The target was a response regulator from Chloroflexota, a type of protein used in bacterial two-component signaling.

Target sequence: MPASPAVLYVEDDPRSCKLMKMLLNKRMDLQHVTIFEDSYNFLEHVEDLEPRPDIIFLDIHVPPLDGFEMLAMLRGLEWTRQVPIVALTASVMNEEISRLRTAGFNGCLAKPLNLSAFPDMLNRILGGEVIWSIVEY

Its site combined a helical face, bearing both basic and hydrophobic side chains, with neighboring loops. The design was a 70-residue minibinder with two helices joined by a loop.

Starting sequence: SEEEKEREKRALAAQFEEEARVYLAKVEEIVRTGGNLEGDDKALLREDAGQYVDALRAAYQARIEAVSRR

A model of the two together, with the target as the first chain:
Amino acid sequence: MPASPAVLYVEDDPRSCKLMKMLLNKRMDLQHVTIFEDSYNFLEHVEDLEPRPDIIFLDIHVPPLDGFEMLAMLRGLEWTRQVPIVALTASVMNEEISRLRTAGFNGCLAKPLNLSAFPDMLNRILGGEVIWSIVEY
Amino acid sequence: SEEEKEREKRALAAQFEEEARVYLAKVEEIVRTGGNLEGDDKALLREDAGQYVDALRAAYQARIEAVSRR
Repeated sequence: MPASPAVLYVEDDPRSCKLMKMLLNKRMDLQHVTIFEDSYNFLEHVEDLEPRPDIIFLDIHVPPLDGFEMLAMLRGLEWTRQVPIVALTASVMNEEISRLRTAGFNGCLAKPLNLSAFPDMLNRILGGEVIWSIVEY
Repeated sequence: SEEEKEREKRALAAQFEEEARVYLAKVEEIVRTGGNLEGDDKALLREDAGQYVDALRAAYQARIEAVSRR
């Protein structure tokens, strides 16, 4: 596990982007945090990343693509096979969770994120744990 | 029994209150111990915590309503 994992976060809500950047960069002291605020030229921008991400978080709705389209494009890149790609969703429906599993996401986190639990959850995912945190309790 | 349902609904409400209190305390600890956080960062954290608690309340309310429907 790298000393400072590289994170790609794809989210079009400016407040959510600011929050995640602050959490990852300022609170967790991660040096390589990249945020895409839309999915224009998504694959080109992903291939330009240096360093390559160790984990990717995809919000399901980030125009012009959706999270499923972005996942498919990422999995076309061989180096992503070992990279956890985690969905962020506000959905509480079992059918939607099943769709995420079937599509090939490595996990799912419910929105809004539990900010106090997130750092431990990130480290667990990077350590190889599969996490499906459903909003409905 | 209706008495058991009312007891369960009260327990859920109390559970929400405790969970919300604990979460908000954790968020305030993040704000207090975050020496590199700016004022805007702190405001963002507190606003997000409110949204999280609102989502938590809605989830517990749905569980309370489900008890009533049984």

Initially, binder Leu37, Leu44 and Leu45 covered the patch around target Leu19 and Met22, while binder Asp41 and Glu47 formed salt bridges with target Lys26 and Arg15, respectively. Binder Tyr23 and Tyr52 hydrogen-bonded to the target loop running from Pro112 to Ser116. Every structure and binding effect described here was predicted by computation, not measured. All swaps were made in the binder.

## Mutant 1: position 30

Ile30Pro was inferior by the score to the starting design, which remained the current lead. Proline rested against target Arg27 just as isoleucine had, so the contacts did not explain the drop. Proline lacks a backbone amide hydrogen and may have strained the first helix.

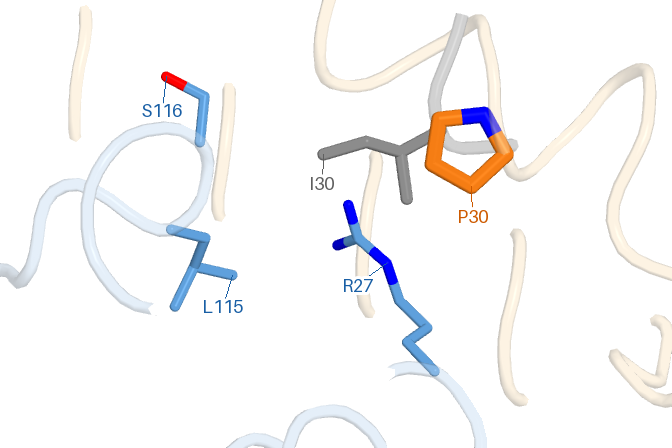
Ile30Pro near target Arg27, Leu115 and Ser116, with the old side chain gray, the new one orange and target residues blue. Each close-up shows one of several predicted models, with close polar atoms joined by dashes; only those that persist from model to model count as bonds in the text.

## Mutant 2: positions 48 and 63

Asp48Arg + Arg63Glu proved far inferior. Asp48 had lain against target Leu19 and Leu115, and Arg63 had grazed target Tyr137, but the mutant could not be placed reliably. Either charge reversal could have been responsible.

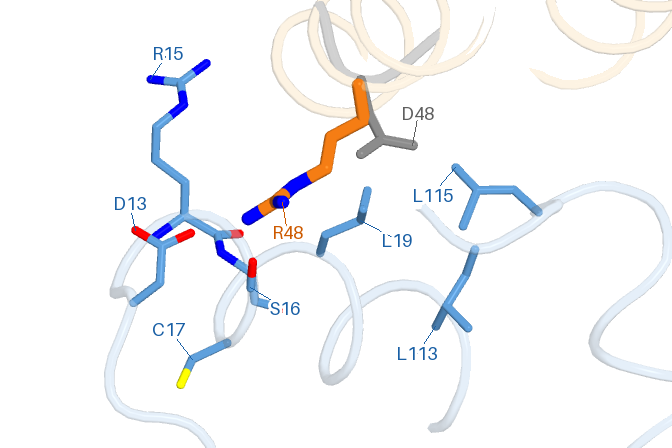
Asp48Arg, overlaid on the earlier design's pose, near target Asp13, Arg15, Leu19 and Leu115.

## Mutant 3: position 45

By the score, Leu45His was far inferior. Leucine had nestled against target Met22, whereas histidine left no dependable binding arrangement. A polar ring probably suited this hydrophobic patch poorly.

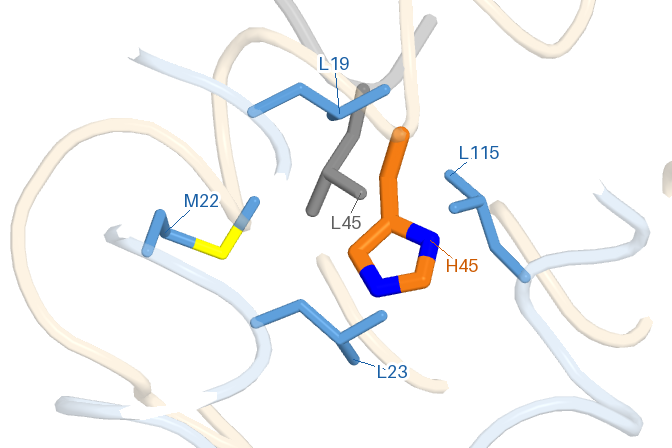
Leu45His, overlaid on the earlier design's pose, with target Leu19, Met22, Leu23 and Leu115.

## Mutant 4: positions 44 and 51

Leu44Tyr + Gln51Tyr gave a far inferior design. Leu44 had fitted against target Lys18 and Leu19, while Gln51 only brushed target Pro112. With both tyrosines, the binder's placement became uncertain. The rings may have crowded the interface, though neither was tested alone.

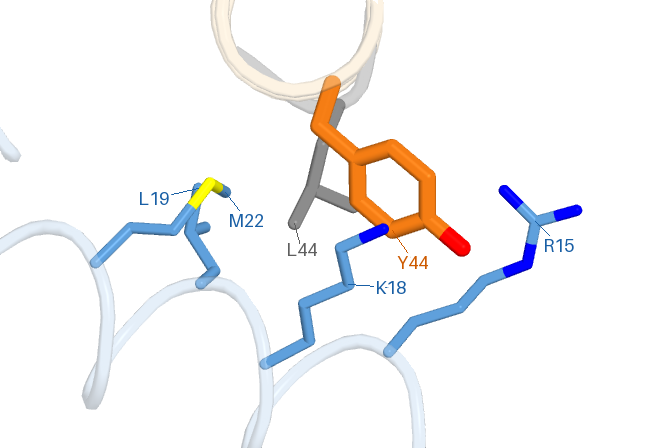
Leu44Tyr beside target Arg15, Lys18, Leu19 and Met22.

## Mutant 5: positions 26 and 36

Lys26Leu + Asn36Gln was inferior to the current lead. Binder position 26 met target Ser116 with either side chain. Asn36 had leaned on target Lys26 and hydrogen-bonded to its backbone, but the longer glutamine hardly touched it. Losing that grip may have contributed.

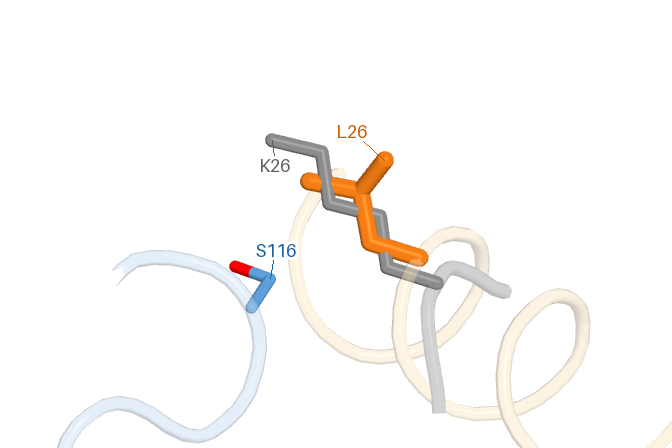
Binder swap Lys26Leu next to target Ser116.

## Mutant 6: positions 34 and 38

Gly34Gln + Glu38Tyr came out far inferior by the score. Gly34 had made no lasting target contact and Glu38 had only skimmed target Lys26, yet the mutant had no trustworthy placement. Both sat in the binder's loop, which may have needed glycine's backbone freedom or the negative charge.

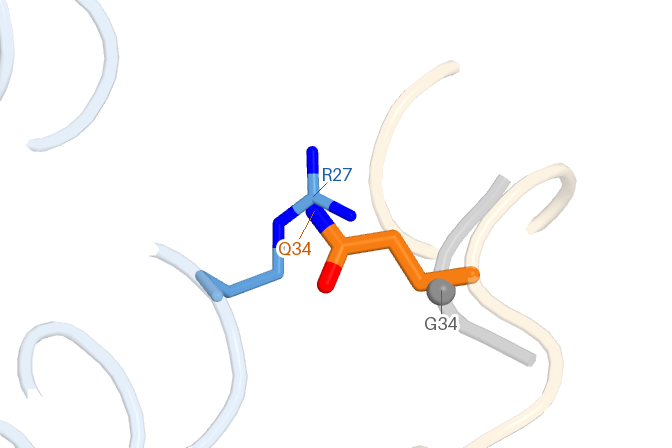
Gly34Gln, overlaid on the earlier design's pose, near target Arg27.

## Mutant 7: position 38

Glu38Asp was superior by the score and became the current lead. Where glutamate had scarcely met target Lys26, aspartate formed a salt bridge with it. The charge was unchanged, so the shorter side chain probably presented it in a better place.

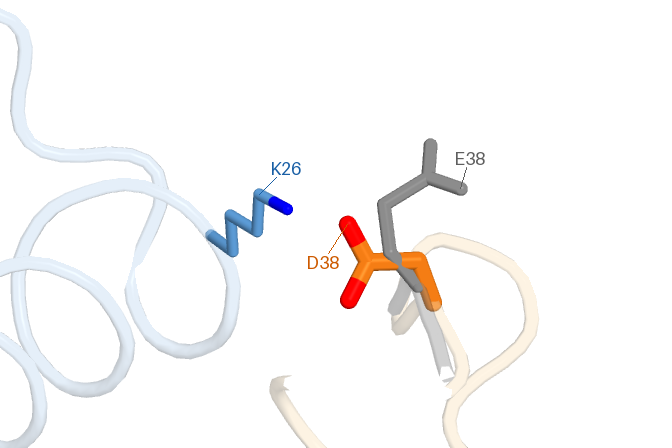
Glu38Asp beside target Lys26.

## Mutant 8: position 51

Gln51Leu scored about level with the current lead and was not kept. Glutamine had brushed target Pro112, and leucine made similarly faint contact with target Pro112 and Arg15, while binder Ala55 lost its contact with Pro112. The added hydrophobic surface apparently found little to cover.

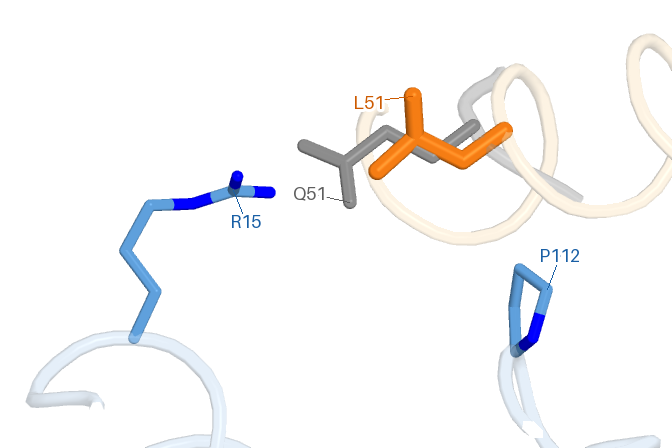
Gln51Leu with target Arg15 and Pro112.

## Mutant 9: positions 26 and 30

Lys26Ile + Ile30Met left the score essentially unchanged and was set aside. Binder position 26 still met target Ser116, and methionine extended position 30's reach from target Arg27 to Leu115 and Ser116 as well. However, binder Asp38 lost its salt bridge and binder Asp48 left target Leu115, so gains and losses may have canceled.

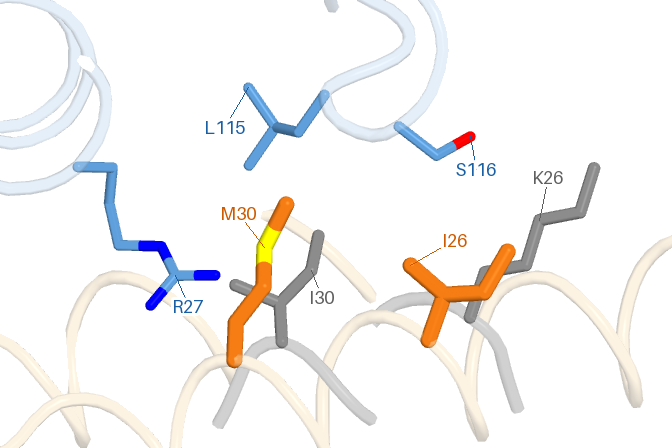
Lys26Ile + Ile30Met near target Arg27, Leu115 and Ser116.

## Mutant 10: positions 48 and 56

With Asp48Glu + Leu56Phe, the design was superior, and both swaps were carried forward. Glutamate kept aspartate's contacts with target Leu19 and Leu115. One carbon longer, it also reached target Pro112, formed a salt bridge with Arg15 and hydrogen-bonded to the Leu113 backbone.

Elsewhere, binder Val27 and Leu45 settled onto target Leu115 and binder Gln51 hydrogen-bonded to target Arg15, although binder Ala55 left target Pro112. Position 56 had no stable target contact before or after, making Glu48 the likelier contributor, though it was not tested alone.

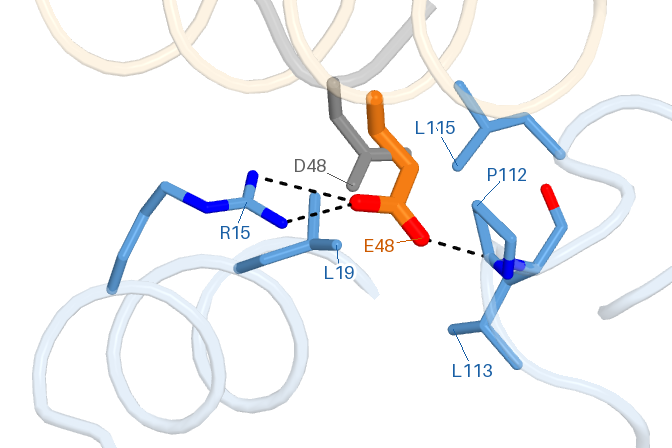
Asp48Glu among target Arg15, Leu19, Pro112, Leu113 and Leu115.

## Mutant 11: position 37

Leu37Phe was on a par with the current lead, which stayed in place. The ring retained leucine's contacts with target Met22 and Lys26 and added Arg27, while binder Ile30 reached target Ser116. Binder Asn36 lost its hydrogen bond to the target backbone, possibly offsetting the extra packing.

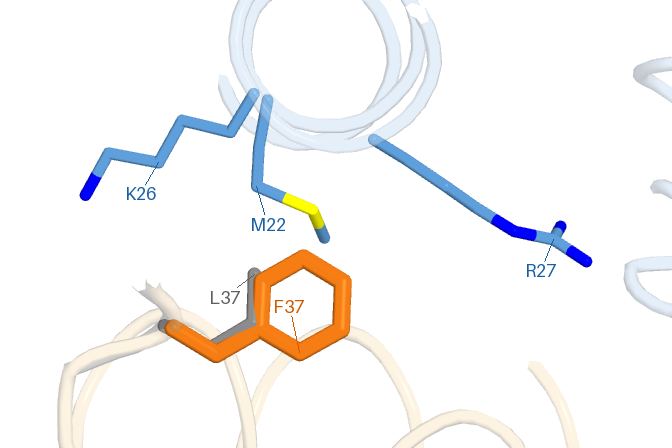
Leu37Phe with target Met22, Lys26 and Arg27.

## Mutant 12: positions 30 and 56

Ile30Met + Phe56Leu made no real difference to the score and was not adopted. Position 30 traded target Arg27 for Leu115, binder Tyr23 gained contact with target Ser116, and binder Asp38 again lost its salt bridge. Neither residue at 56 steadily touched the target, and the tie hinted that phenylalanine was dispensable.

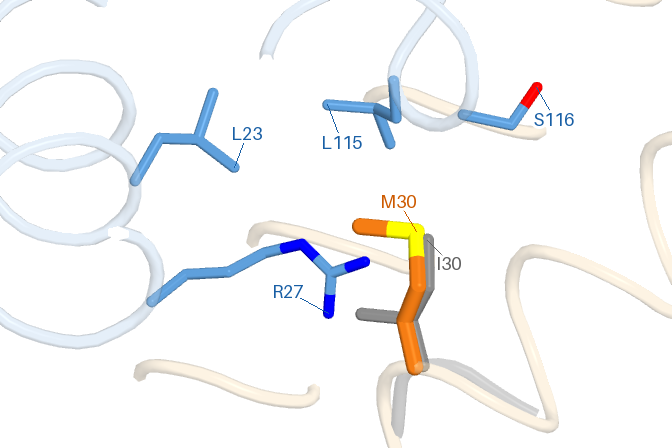
Ile30Met near target Leu23, Arg27, Leu115 and Ser116.

## Mutant 13: positions 56 and 59

Phe56Ser + Ala59Val proved superior by the score and took over as the current lead. Ala59 had rested on target Tyr137, and the larger, branched valine covered target Val135 too. Serine, like phenylalanine, made no lasting target contact. Broader hydrophobic packing on the target's tail was a plausible cause, but the two swaps were not separated.

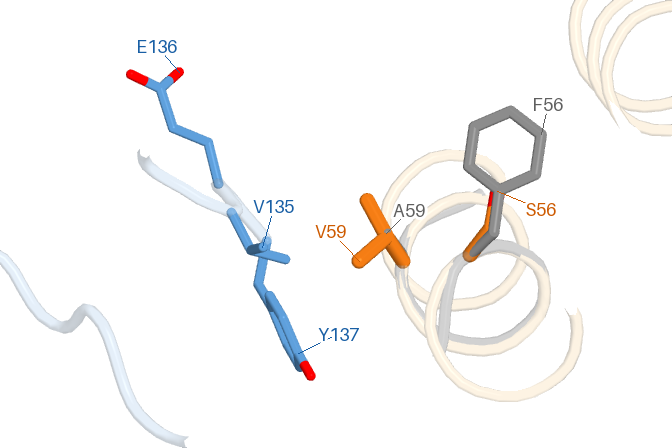
Phe56Ser + Ala59Val with target Val135, Glu136 and Tyr137.

## Mutant 14: positions 45 and 48

Leu45Val + Glu48Val was far inferior to the current lead. Val45 kept target Met22 but no longer reached Leu115. Val48 still met target Leu19 and Leu115, but gave up the Arg15 salt bridge, the Leu113 hydrogen bond and the Pro112 contact. Binder Tyr23, Val27 and Tyr52 also lost contacts with the target loop. Valine, short and less favorable in helices, probably served one or both positions poorly.

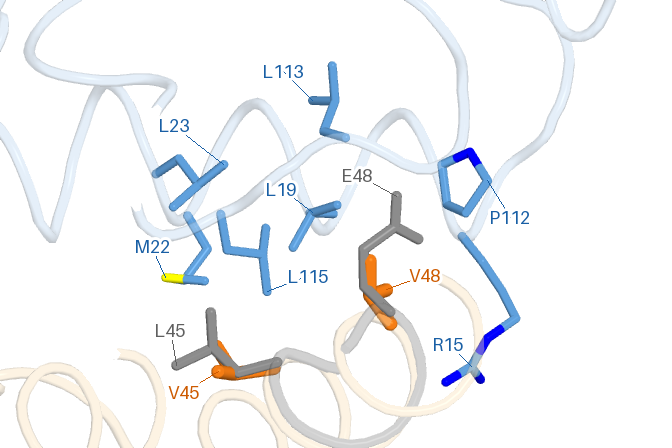
Leu45Val + Glu48Val among target Arg15, Leu19, Met22, Pro112, Leu113 and Leu115.

## Mutant 15: positions 48 and 51

Glu48Arg + Gln51Lys roughly tied with the current lead and was not retained. Arginine exchanged glutamate's polar links for a salt bridge with target Asp13 and a hydrogen bond to Ser16, while lying against Arg15 and Leu19. Lys51 kept target Pro112 but lost glutamine's hydrogen bond to Arg15. Binder Asp40 gained salt bridges with target Arg15 and Lys18, as binder Tyr23, Val27 and Leu45 lost contacts with the target loop.

The new polar network seemed to compensate. Arginine was therefore tolerable at 48 in this setting, so mutant 2 could not simply be blamed on it.

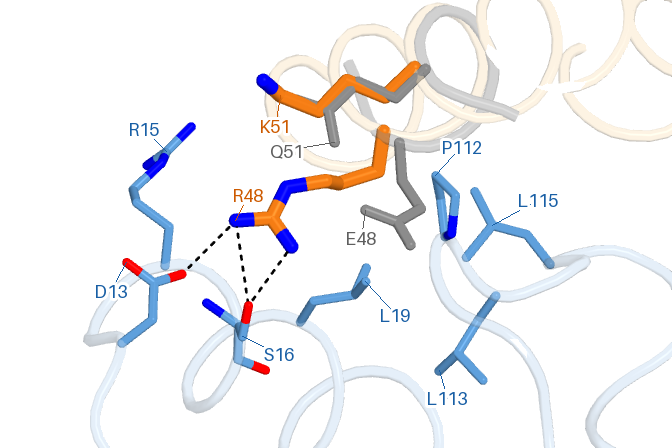
Glu48Arg + Gln51Lys with target Asp13, Arg15, Ser16, Leu19 and Pro112.

## Mutant 16: position 44

Leu44Trp was far inferior by the score. Leucine had fitted against target Arg15, Lys18 and Leu19, whereas tryptophan missed Leu19. Binder Tyr23 also lost its hydrogen bond to the target Leu113 backbone. Despite added contacts from binder Ile30 and Asn36, the bulky ring probably disturbed the fit, consistent with the earlier mutant carrying tyrosine here.

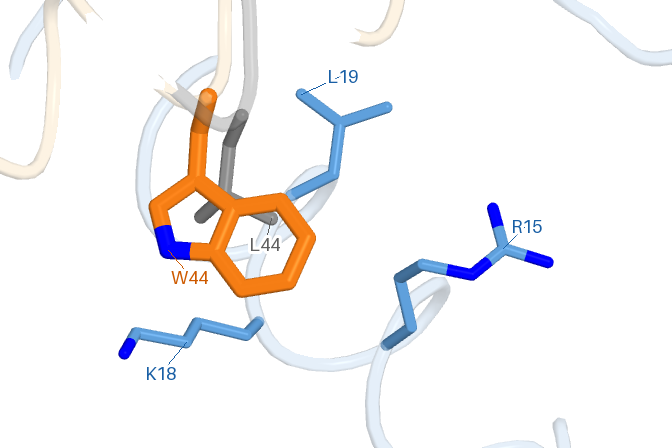
Leu44Trp beside target Arg15, Lys18 and Leu19.

## The resulting design

The best design was mutant 13, which carried Glu38Asp + Asp48Glu + Leu56Ser + Ala59Val relative to the start. It was far superior to the start by the score, and its interface was predicted with confidence.

Final sequence: SEEEKEREKRALAAQFEEEARVYLAKVEEIVRTGGNLDGDDKALLREEAGQYVDASRAVYQARIEAVSRR

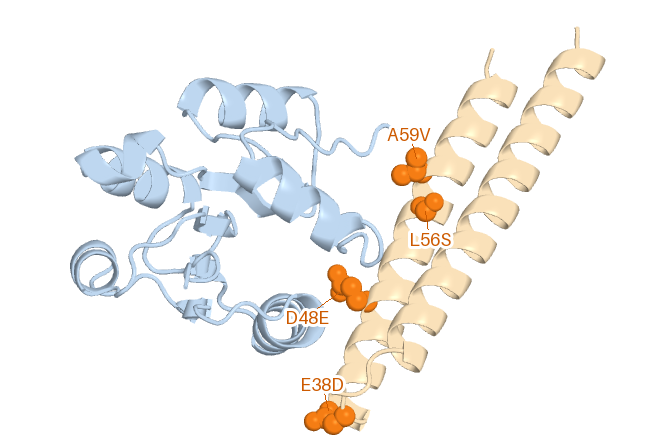
The final complex, with the target pale blue, the binder pale orange and side chains that differ from the start as orange spheres.

The predictions favored a hydrophobic center, with binder Leu44 and Leu45 covering target Leu19, Met22 and Leu115, and leucine or phenylalanine at binder position 37. Around it they favored acids of suitable length: binder Asp38 and Asp41 for target Lys26, and binder Glu48 spanning target Arg15 and the Leu113 backbone. Binder Tyr23 and Tyr52, never varied, hydrogen-bonded to the target loop, while binder Val59, introduced alongside Ser56, packed against the tail.

The predictions argued against proline at binder position 30, bulky rings at 44 and histidine at 45, and against the paired swaps that put valines at 45 and 48 or replaced Gly34 and the acid at 38. Extra packing at 30 or 37 brought no predicted gain when an existing polar link was lost along the way.